# Shaping a minibinder for GldH

Our target is GldH, a gliding motility lipoprotein from Bacteroidota. The site is a stretch of beta strands and neighbouring loops, where tyrosines and a leucine lie among charged residues.

Target sequence: MRPFLWVFLLGLSFSSCDSNRVYEDTIDFHKAYWLSDSVKSFDVNIPKANTEYNILFNIRNGVEYPHRNVYVYYTISDSTNNVLDEELRDFQLFHAKSGYPFGNGSGNIREHNFDLLIGYEFPYEGKFKISFEQYMRYDSLPQVFSIGIRVEKPE

We begin with this 65-residue minibinder: QESPIFKVLRTFLSEEEAAEIDAVLGQEPYQANRPKLKEFYRKLQKAENKEEMLAAFEQFVKEVQ

Structure prediction before any mutation:
């Protein structure tokens, strides 16, 4: 009887793969608020130029977040700080009329993965900086626990 | 469907007024001047009435010309 051998083989069989992920990271707000002058940046290494990527924006908010949406200004810069793309986005965190929370989770925190840019092409391989600023009319945006980014290859 | 900036403008402006401003923002040289456009977006978000939105827009146009 070789129960150890069976456990070893089963362990190898349970390996999972996220083969489309190029980059994924988050930044925590330890006091759960995002200040309007607090720019959050991610250094992303792009392995292949002139092919399509999907870029997603991640946010984790509390159910007591006082608004229905979040306005986010993103910037994509190259390694010499030239801006390649930038724009204002409007992400819905709650149903507009009812106030029901969107996103994933069953407790007092909801996680969202929003399409930022679908089918985006980088001009070369290497390092890029992707930055986010909150553009709500309030200097302090409460009930924001983290923001993040995911870069993936299309399926 | 609606651009985020059109939605912000509609807070205090009519559909026609918002559409006219949005159309101007899509034209060169206004679209090309990203630093001034970004400043304008921040002023729109903080505006508390129609007059402040229009003043912000007039200032933006003046600075880009």
């Amino acid at each position: 009887m070789r129960p150890f051998l069976w456990v070893f083989l089963l362990g190898l069989s349970f390996s999972s793969c996220d083969s489309n992920r190029v980059y994924e990271d988050t930044i925590d707000f330890h006091k759960a608020y995002w200040l309007s002058d607090s720019v959050k940046s991610f250094d992303v290494n792009i392995p292949k130029a002139n092919t399509e990527y999907n870029i997603l924006f991640n946010i984790r908010n509390g159910v007591e977040y006082p608004h229905r949406n979040v306005y986010v200004y993103y910037t994509i810069s190259d390694s010499t700080n030239n801006v390649l793309d930038e724009e204002l986005r409007d992400f819905q965190l709650f149903h507009a009329k009812s106030g029901y929370p969107f996103g994933n989770g069953s407790g007092n925190i909801r996680e969202h993965n929003f399409d930022l840019l679908i089918g985006y092409e980088f001009p070369y391989e290497g390092k890029f900086k992707i930055s986010f600023e909150q553009y709500m009319r309030y200097d302090s945006l409460p009930q924001v626990f983290s923001i993040g980014i995911r870069v993936e290859k299309p399926e | 469907q609606e651009s985020p900036i059109f939605k912000v403008l509609r807070t205090f402006l009519s559909e026609e007024e918002a559409a006219e401003i949005d159309a101007v923002l899509g034209q060169e040289p206004y679209q090309a001047n990203r630093p001034k456009l970004k400043e304008f977006y921040r002023k729109l978000q903080k505006a508390e009435n129609k007059e402040e939105m229009l003043a912000a827009f007039e200032q933006f146009v003046k600075e880009v010309q």

Every structure and binding effect here is computed, not measured. Each step mutates one binder residue in the running best, and only improvements are carried forward.

## 1. Arg34Ala

What is the net effect of Arg34Ala on binding?

Prediction: A net loss. Arg34, in the binder's fourth helix, forms a salt bridge with target Glu87 and lies against Glu86, hydrogen bonding to its backbone. Alanine has neither the reach nor the charge for this, which may be why the variant has no reliable bound position.

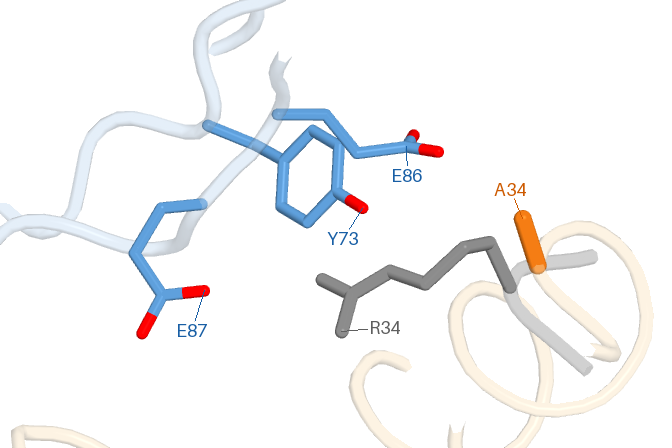
Arg34Ala, with the old side chain gray, the new one orange, and target Tyr73, Glu86 and Glu87 blue. Throughout, dashed lines are the polar contacts of just the one model drawn; only those that persist from model to model count as bonds in the text.

## 2. Gln45Asp

Which binds more tightly, the Gln45Asp variant or the running best?

Prediction: The running best. Gln45, also in the fourth helix, rests against target Tyr71. With aspartate the docking becomes uncertain; a short, charged side chain probably suits this aromatic neighbour poorly.

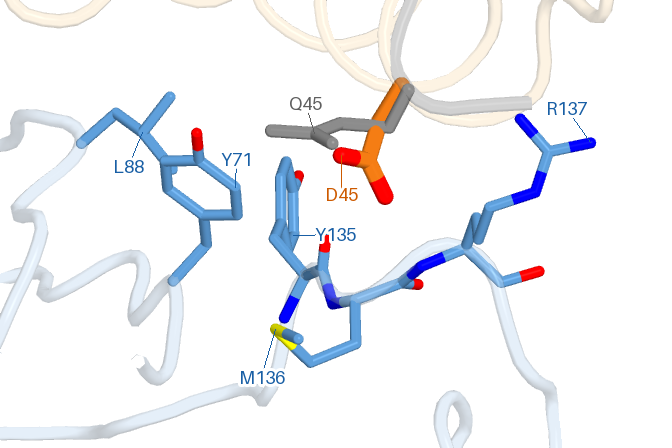
Gln45Asp laid onto the earlier pose, near target Tyr71, Leu88 and Tyr135.

## 3. Pro4Asp

Should we consider Pro4Asp an upgrade or a downgrade?

Prediction: A downgrade. Pro4, in the binder's first helix, nestles against target Leu88, Arg89 and Asp90. The variant finds no convincing placement, perhaps because a compact nonpolar ring gives way to a negative charge near Asp90.

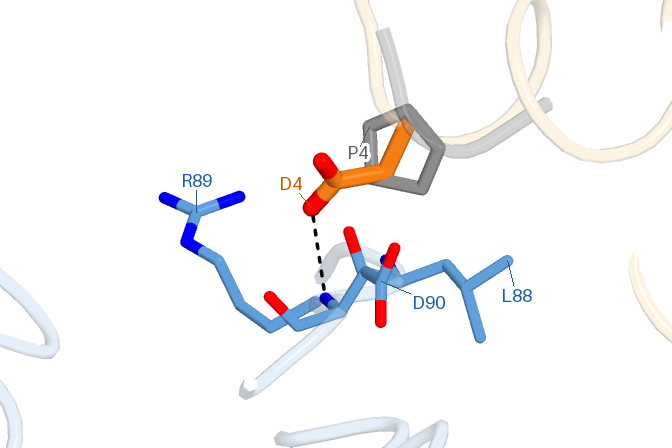
Pro4Asp beside target Leu88, Arg89 and Asp90.

## 4. Phe12Tyr

How would Phe12Tyr change the interaction with the target?

Prediction: It would strengthen it greatly, and the variant becomes the running best. Phe12, in the first helix, has no consistent contact with the target, and tyrosine only grazes target Arg137. The added hydroxyl may suit that polar neighbour, but so faint a contact does not explain so large a gain.

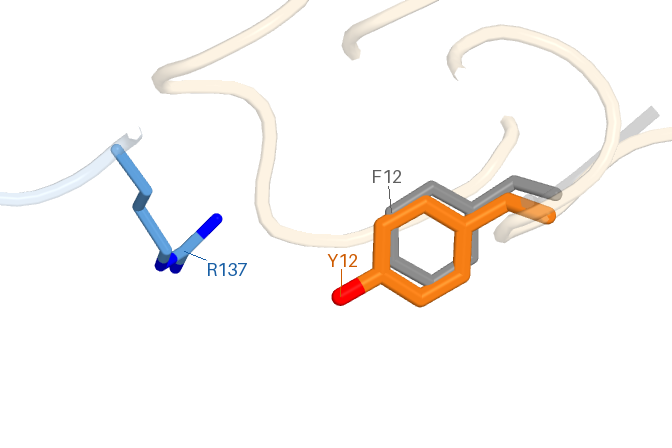
Phe12Tyr near target Arg137.

## 5. Glu48Lys

Could Glu48Lys boost the binder's affinity?

Prediction: No, it likely reduces it sharply. In the running best, Glu48 reaches from a binder loop to form a salt bridge with target Arg137. Lysine makes no lasting contact, and reversing the charge plausibly turns attraction into repulsion.

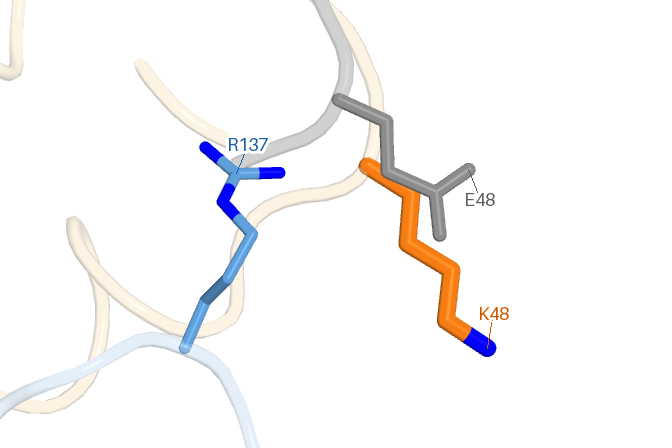
Glu48Lys near target Arg137.

## 6. Lys46Arg

Does Lys46Arg weaken or strengthen the binder's grip?

Prediction: It strengthens it greatly, and joins Phe12Tyr in the running best. Lys46, at the end of the fourth helix, pairs with target Asp139 and hydrogen bonds to the backbone of Arg137. Arginine keeps the salt bridge and hydrogen bonds to target Ser36 instead. Its broad guanidinium group may be better at spanning these two target loops.

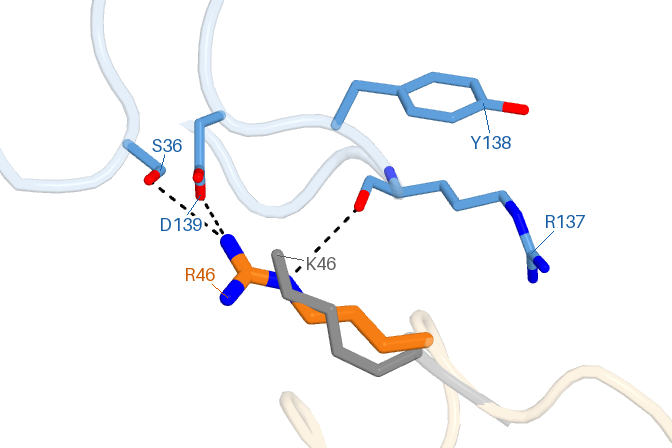
Lys46Arg among target Ser36, Arg137, Tyr138 and Asp139.

## 7. Gln45Ala

What is the net effect on binding when the running best takes Gln45Ala?

Prediction: A net loss. Binder Gln45 now lies against target Tyr71 and Tyr135, hydrogen bonds to the backbone of Tyr135, and bonds through its own backbone to Arg137. Alanine merely brushes Tyr135 and Arg137, probably leaving the space underfilled. New packing of binder Lys7 against target Asp90, and binder Arg46 against target Arg137, does not compensate.

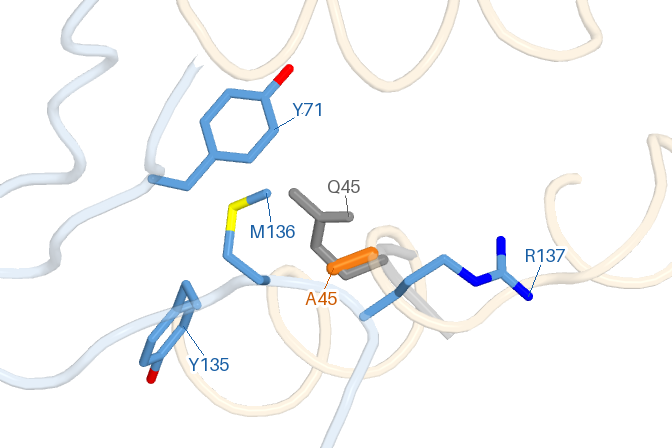
Gln45Ala beside target Tyr71, Tyr135 and Arg137.

## 8. Val8Phe

Compare the Val8Phe variant with the running best: which binds more tightly?

Prediction: The running best does. Val8, in the first helix, meets target Tyr71. Phenylalanine also reaches Leu88, and binder Gln45 gains contact with target Met136 and Arg137, but binder Pro4 loses target Asp90. The larger ring may shift how the binder sits, so more contact need not mean a better fit.

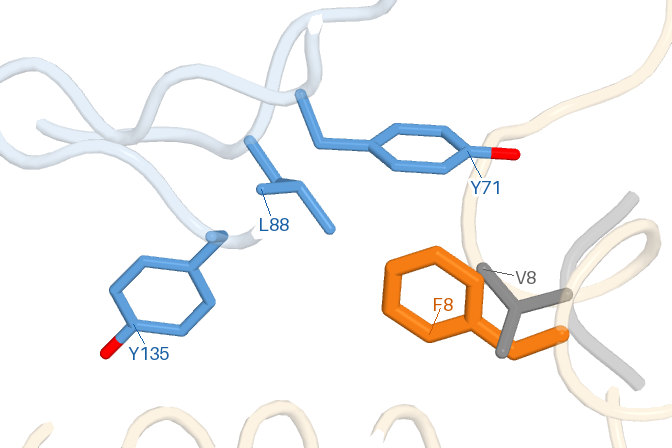
Val8Phe beside target Tyr71, Leu88 and Tyr135.

## 9. Lys38Leu

Does Lys38Leu count as a downgrade or an upgrade?

Prediction: A severe downgrade. Lys38, in the fourth helix, lies along target Tyr73 and Tyr135 while forming a salt bridge with Glu133. Leucine offers hydrocarbon alone, and no dependable complex emerges. The position appears to need both a slender chain and a charged tip.

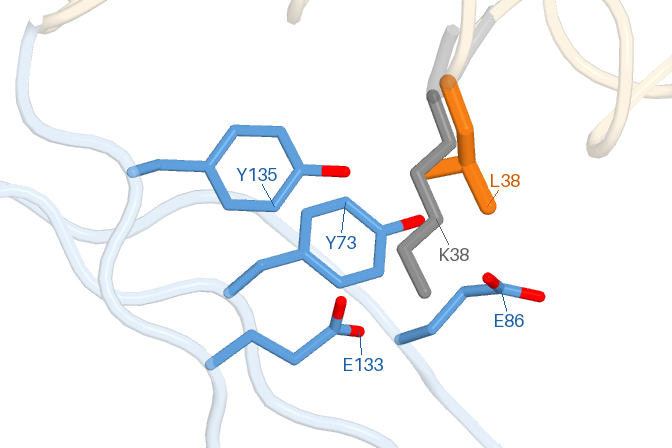
Lys38Leu laid onto the earlier pose, near target Tyr73, Glu133 and Tyr135.

## 10. Lys7Met

How would Lys7Met alter the interaction?

Prediction: It would weaken it. Lys7, in the first helix, forms a salt bridge with target Asp90, whereas methionine only skims Asp90 and Tyr71. Elsewhere, a backbone hydrogen bond to target Arg137 passes from binder Gln45 to Arg46. Since methionine is also long and flexible, the missing charge is the likely cause.

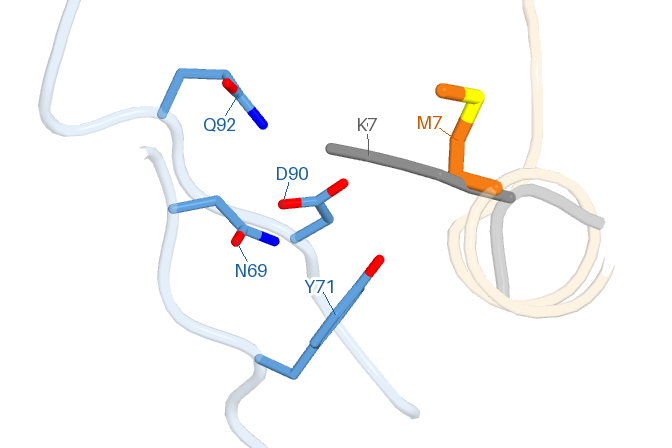
Lys7Met near target Asn69, Tyr71, Asp90 and Gln92.

## 11. Glu48Ser

Could Glu48Ser raise affinity for the target?

Prediction: No, it likely lowers it. Binder Glu48 now makes only glancing contact with target Arg137, as does serine, so the contacts leave the loss unexplained. Together with Glu48Lys, it suggests that a negative charge helps here even without a steady salt bridge.

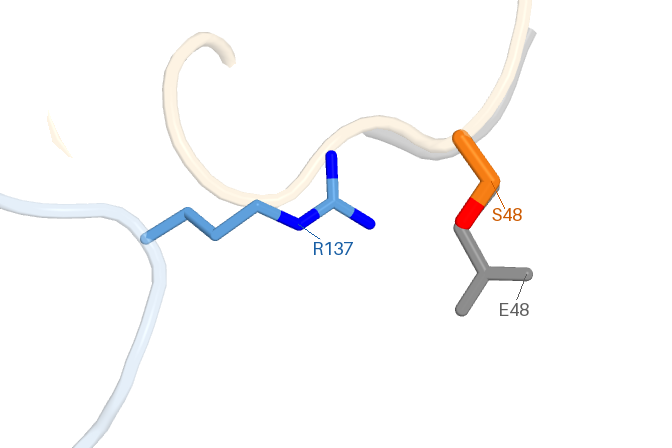
Glu48Ser near target Arg137.

## 12. Gln45Phe

Does Gln45Phe tighten or loosen the binder's grip?

Prediction: It loosens it. Phenylalanine gives up glutamine's hydrogen bonds, keeps contact with target Tyr71 and Tyr135, and adds Leu88. Binder Arg42 gains a salt bridge to target Glu133, and binder Arg46 settles against target Arg137. However, binder Tyr41 loses Leu88, hinting that the rigid ring crowds its neighbour.

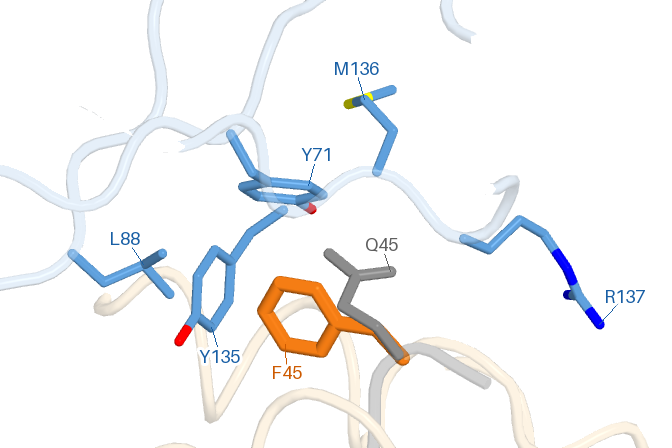
Gln45Phe among target Tyr71, Leu88 and Tyr135.

## 13. Arg42Gly

What does Arg42Gly do to binding, on balance?

Prediction: It causes a large net loss. From the fourth helix, Arg42 hydrogen bonds to the backbones of target Ser36 and Gln134 and leans on Tyr135. With glycine, the binder's placement is unreliable. Removing the side chain presumably costs those contacts, and glycine may also destabilize the helix.

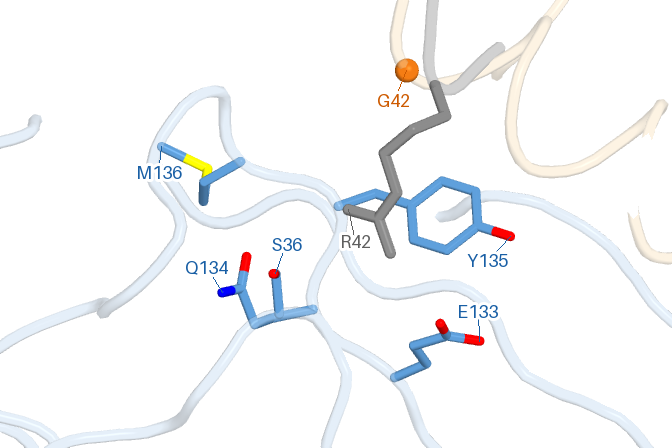
Arg42Gly near target Ser36, Glu133, Gln134 and Tyr135.

## 14. Arg34His

Which holds the target more tightly, the Arg34His variant or the running best?

Prediction: The running best, by far. Binder Arg34 now hydrogen bonds to target Tyr73 while still resting on Glu86 and pairing with Glu87. Histidine, like alanine, yields no trustworthy docking. It is shorter than arginine and mostly neutral, again suggesting a need for reach and positive charge.

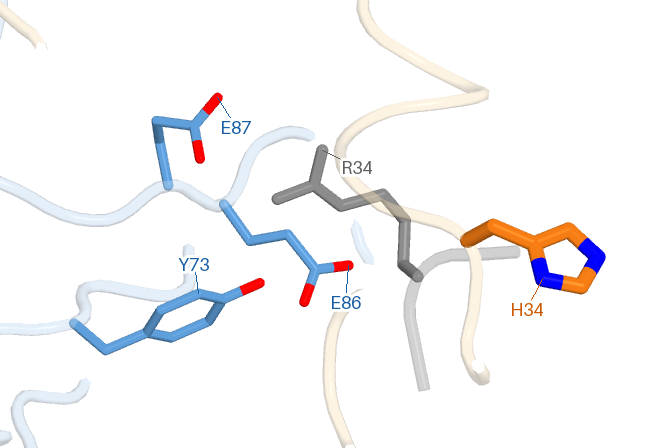
Arg34His laid onto the earlier pose, near target Tyr73, Glu86 and Glu87.

## 15. Gln45Trp

Is Gln45Trp an upgrade or a downgrade from the running best?

Prediction: A steep downgrade. Where glutamine fits against target Tyr71 and Tyr135, tryptophan leaves the bound arrangement unresolved. Its double ring is probably too bulky, consistent with the milder loss from phenylalanine.

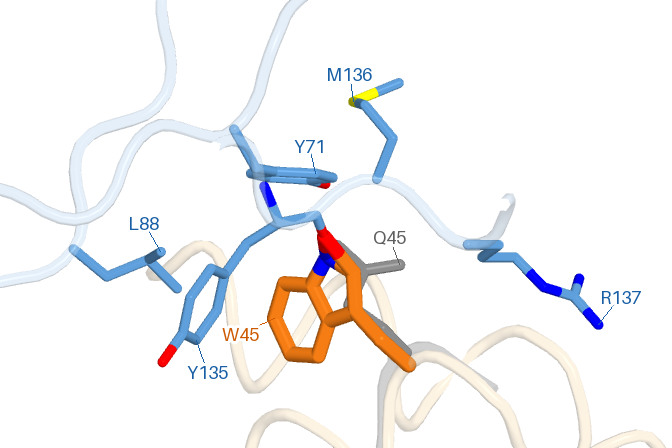
Gln45Trp near target Tyr71, Leu88 and Tyr135.

## 16. Lys7Tyr

How would Lys7Tyr affect the interaction?

Prediction: It would weaken it greatly. The salt bridge to target Asp90 disappears, and tyrosine scarcely reaches target Tyr71. As with methionine, lost charge is a likely cause, and the stiff ring may be harder to accommodate.

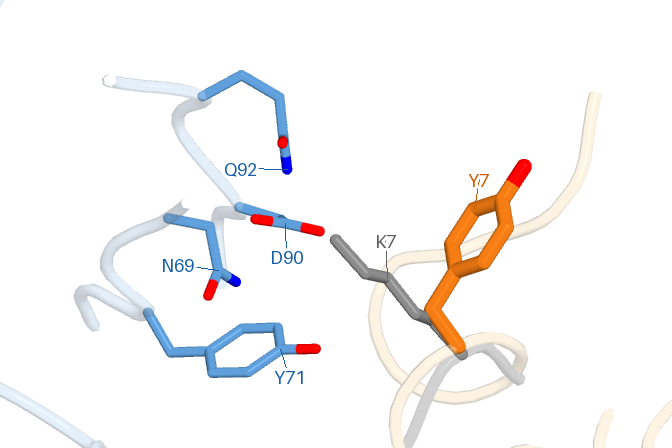
Lys7Tyr near target Asn69, Tyr71, Asp90 and Gln92.

## 17. Gln45Met

Could Gln45Met boost the binder's affinity?

Prediction: Yes, it likely does, and the variant becomes the running best. Methionine gives up glutamine's hydrogen bonds but fits against target Leu88 as well as Tyr71 and Tyr135. As with phenylalanine, binder Arg42 gains a salt bridge to target Glu133, and binder Arg46 rests against target Arg137. This time binder Tyr41 keeps Leu88, suggesting that a flexible nonpolar chain fills the space without crowding.

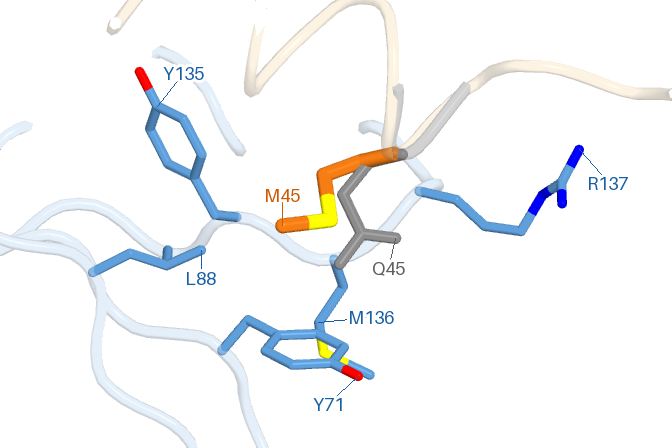
Gln45Met among target Tyr71, Leu88 and Tyr135.

## What GldH wants from a binder

The best design overall carries Phe12Tyr, Lys46Arg and Gln45Met. Its interface is confidently modelled, and it is predicted to bind far better than the starting design.

Final sequence: QESPIFKVLRTYLSEEEAAEIDAVLGQEPYQANRPKLKEFYRKLMRAENKEEMLAAFEQFVKEVQ

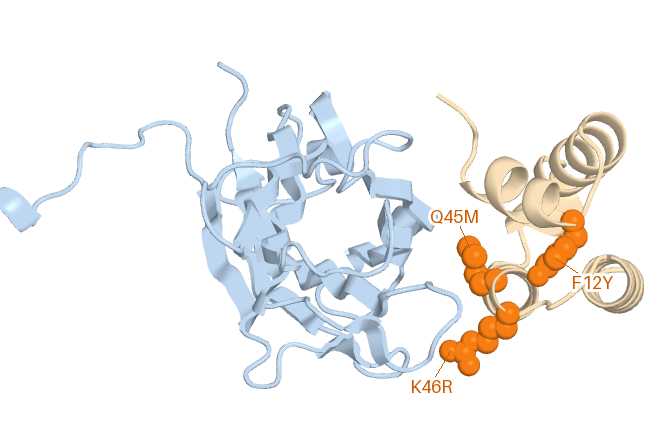
The final complex, with the target pale blue, the binder pale orange and the mutated side chains as orange spheres.

The predictions favor a snug nonpolar centre, with binder Pro4, Ile5, Val8, Tyr41 and Met45 covering target Tyr71, Tyr73, Leu88 and Tyr135. Position 45 does best with flexible methionine, and poorly with tiny, acidic or aromatic replacements. Aspartate at position 4 and phenylalanine at position 8 are also disfavored.

Around that centre, they favor long, positive binder side chains facing the target's acids: Lys7 with Asp90, Arg34 with Glu87, Lys38 and Arg42 with Glu133, and Arg46 with Asp139. Near target Arg137, they prefer glutamate at binder position 48 and, for less clear reasons, tyrosine at position 12. Above all, they argue against removing or reversing these charges, or overfilling the centre.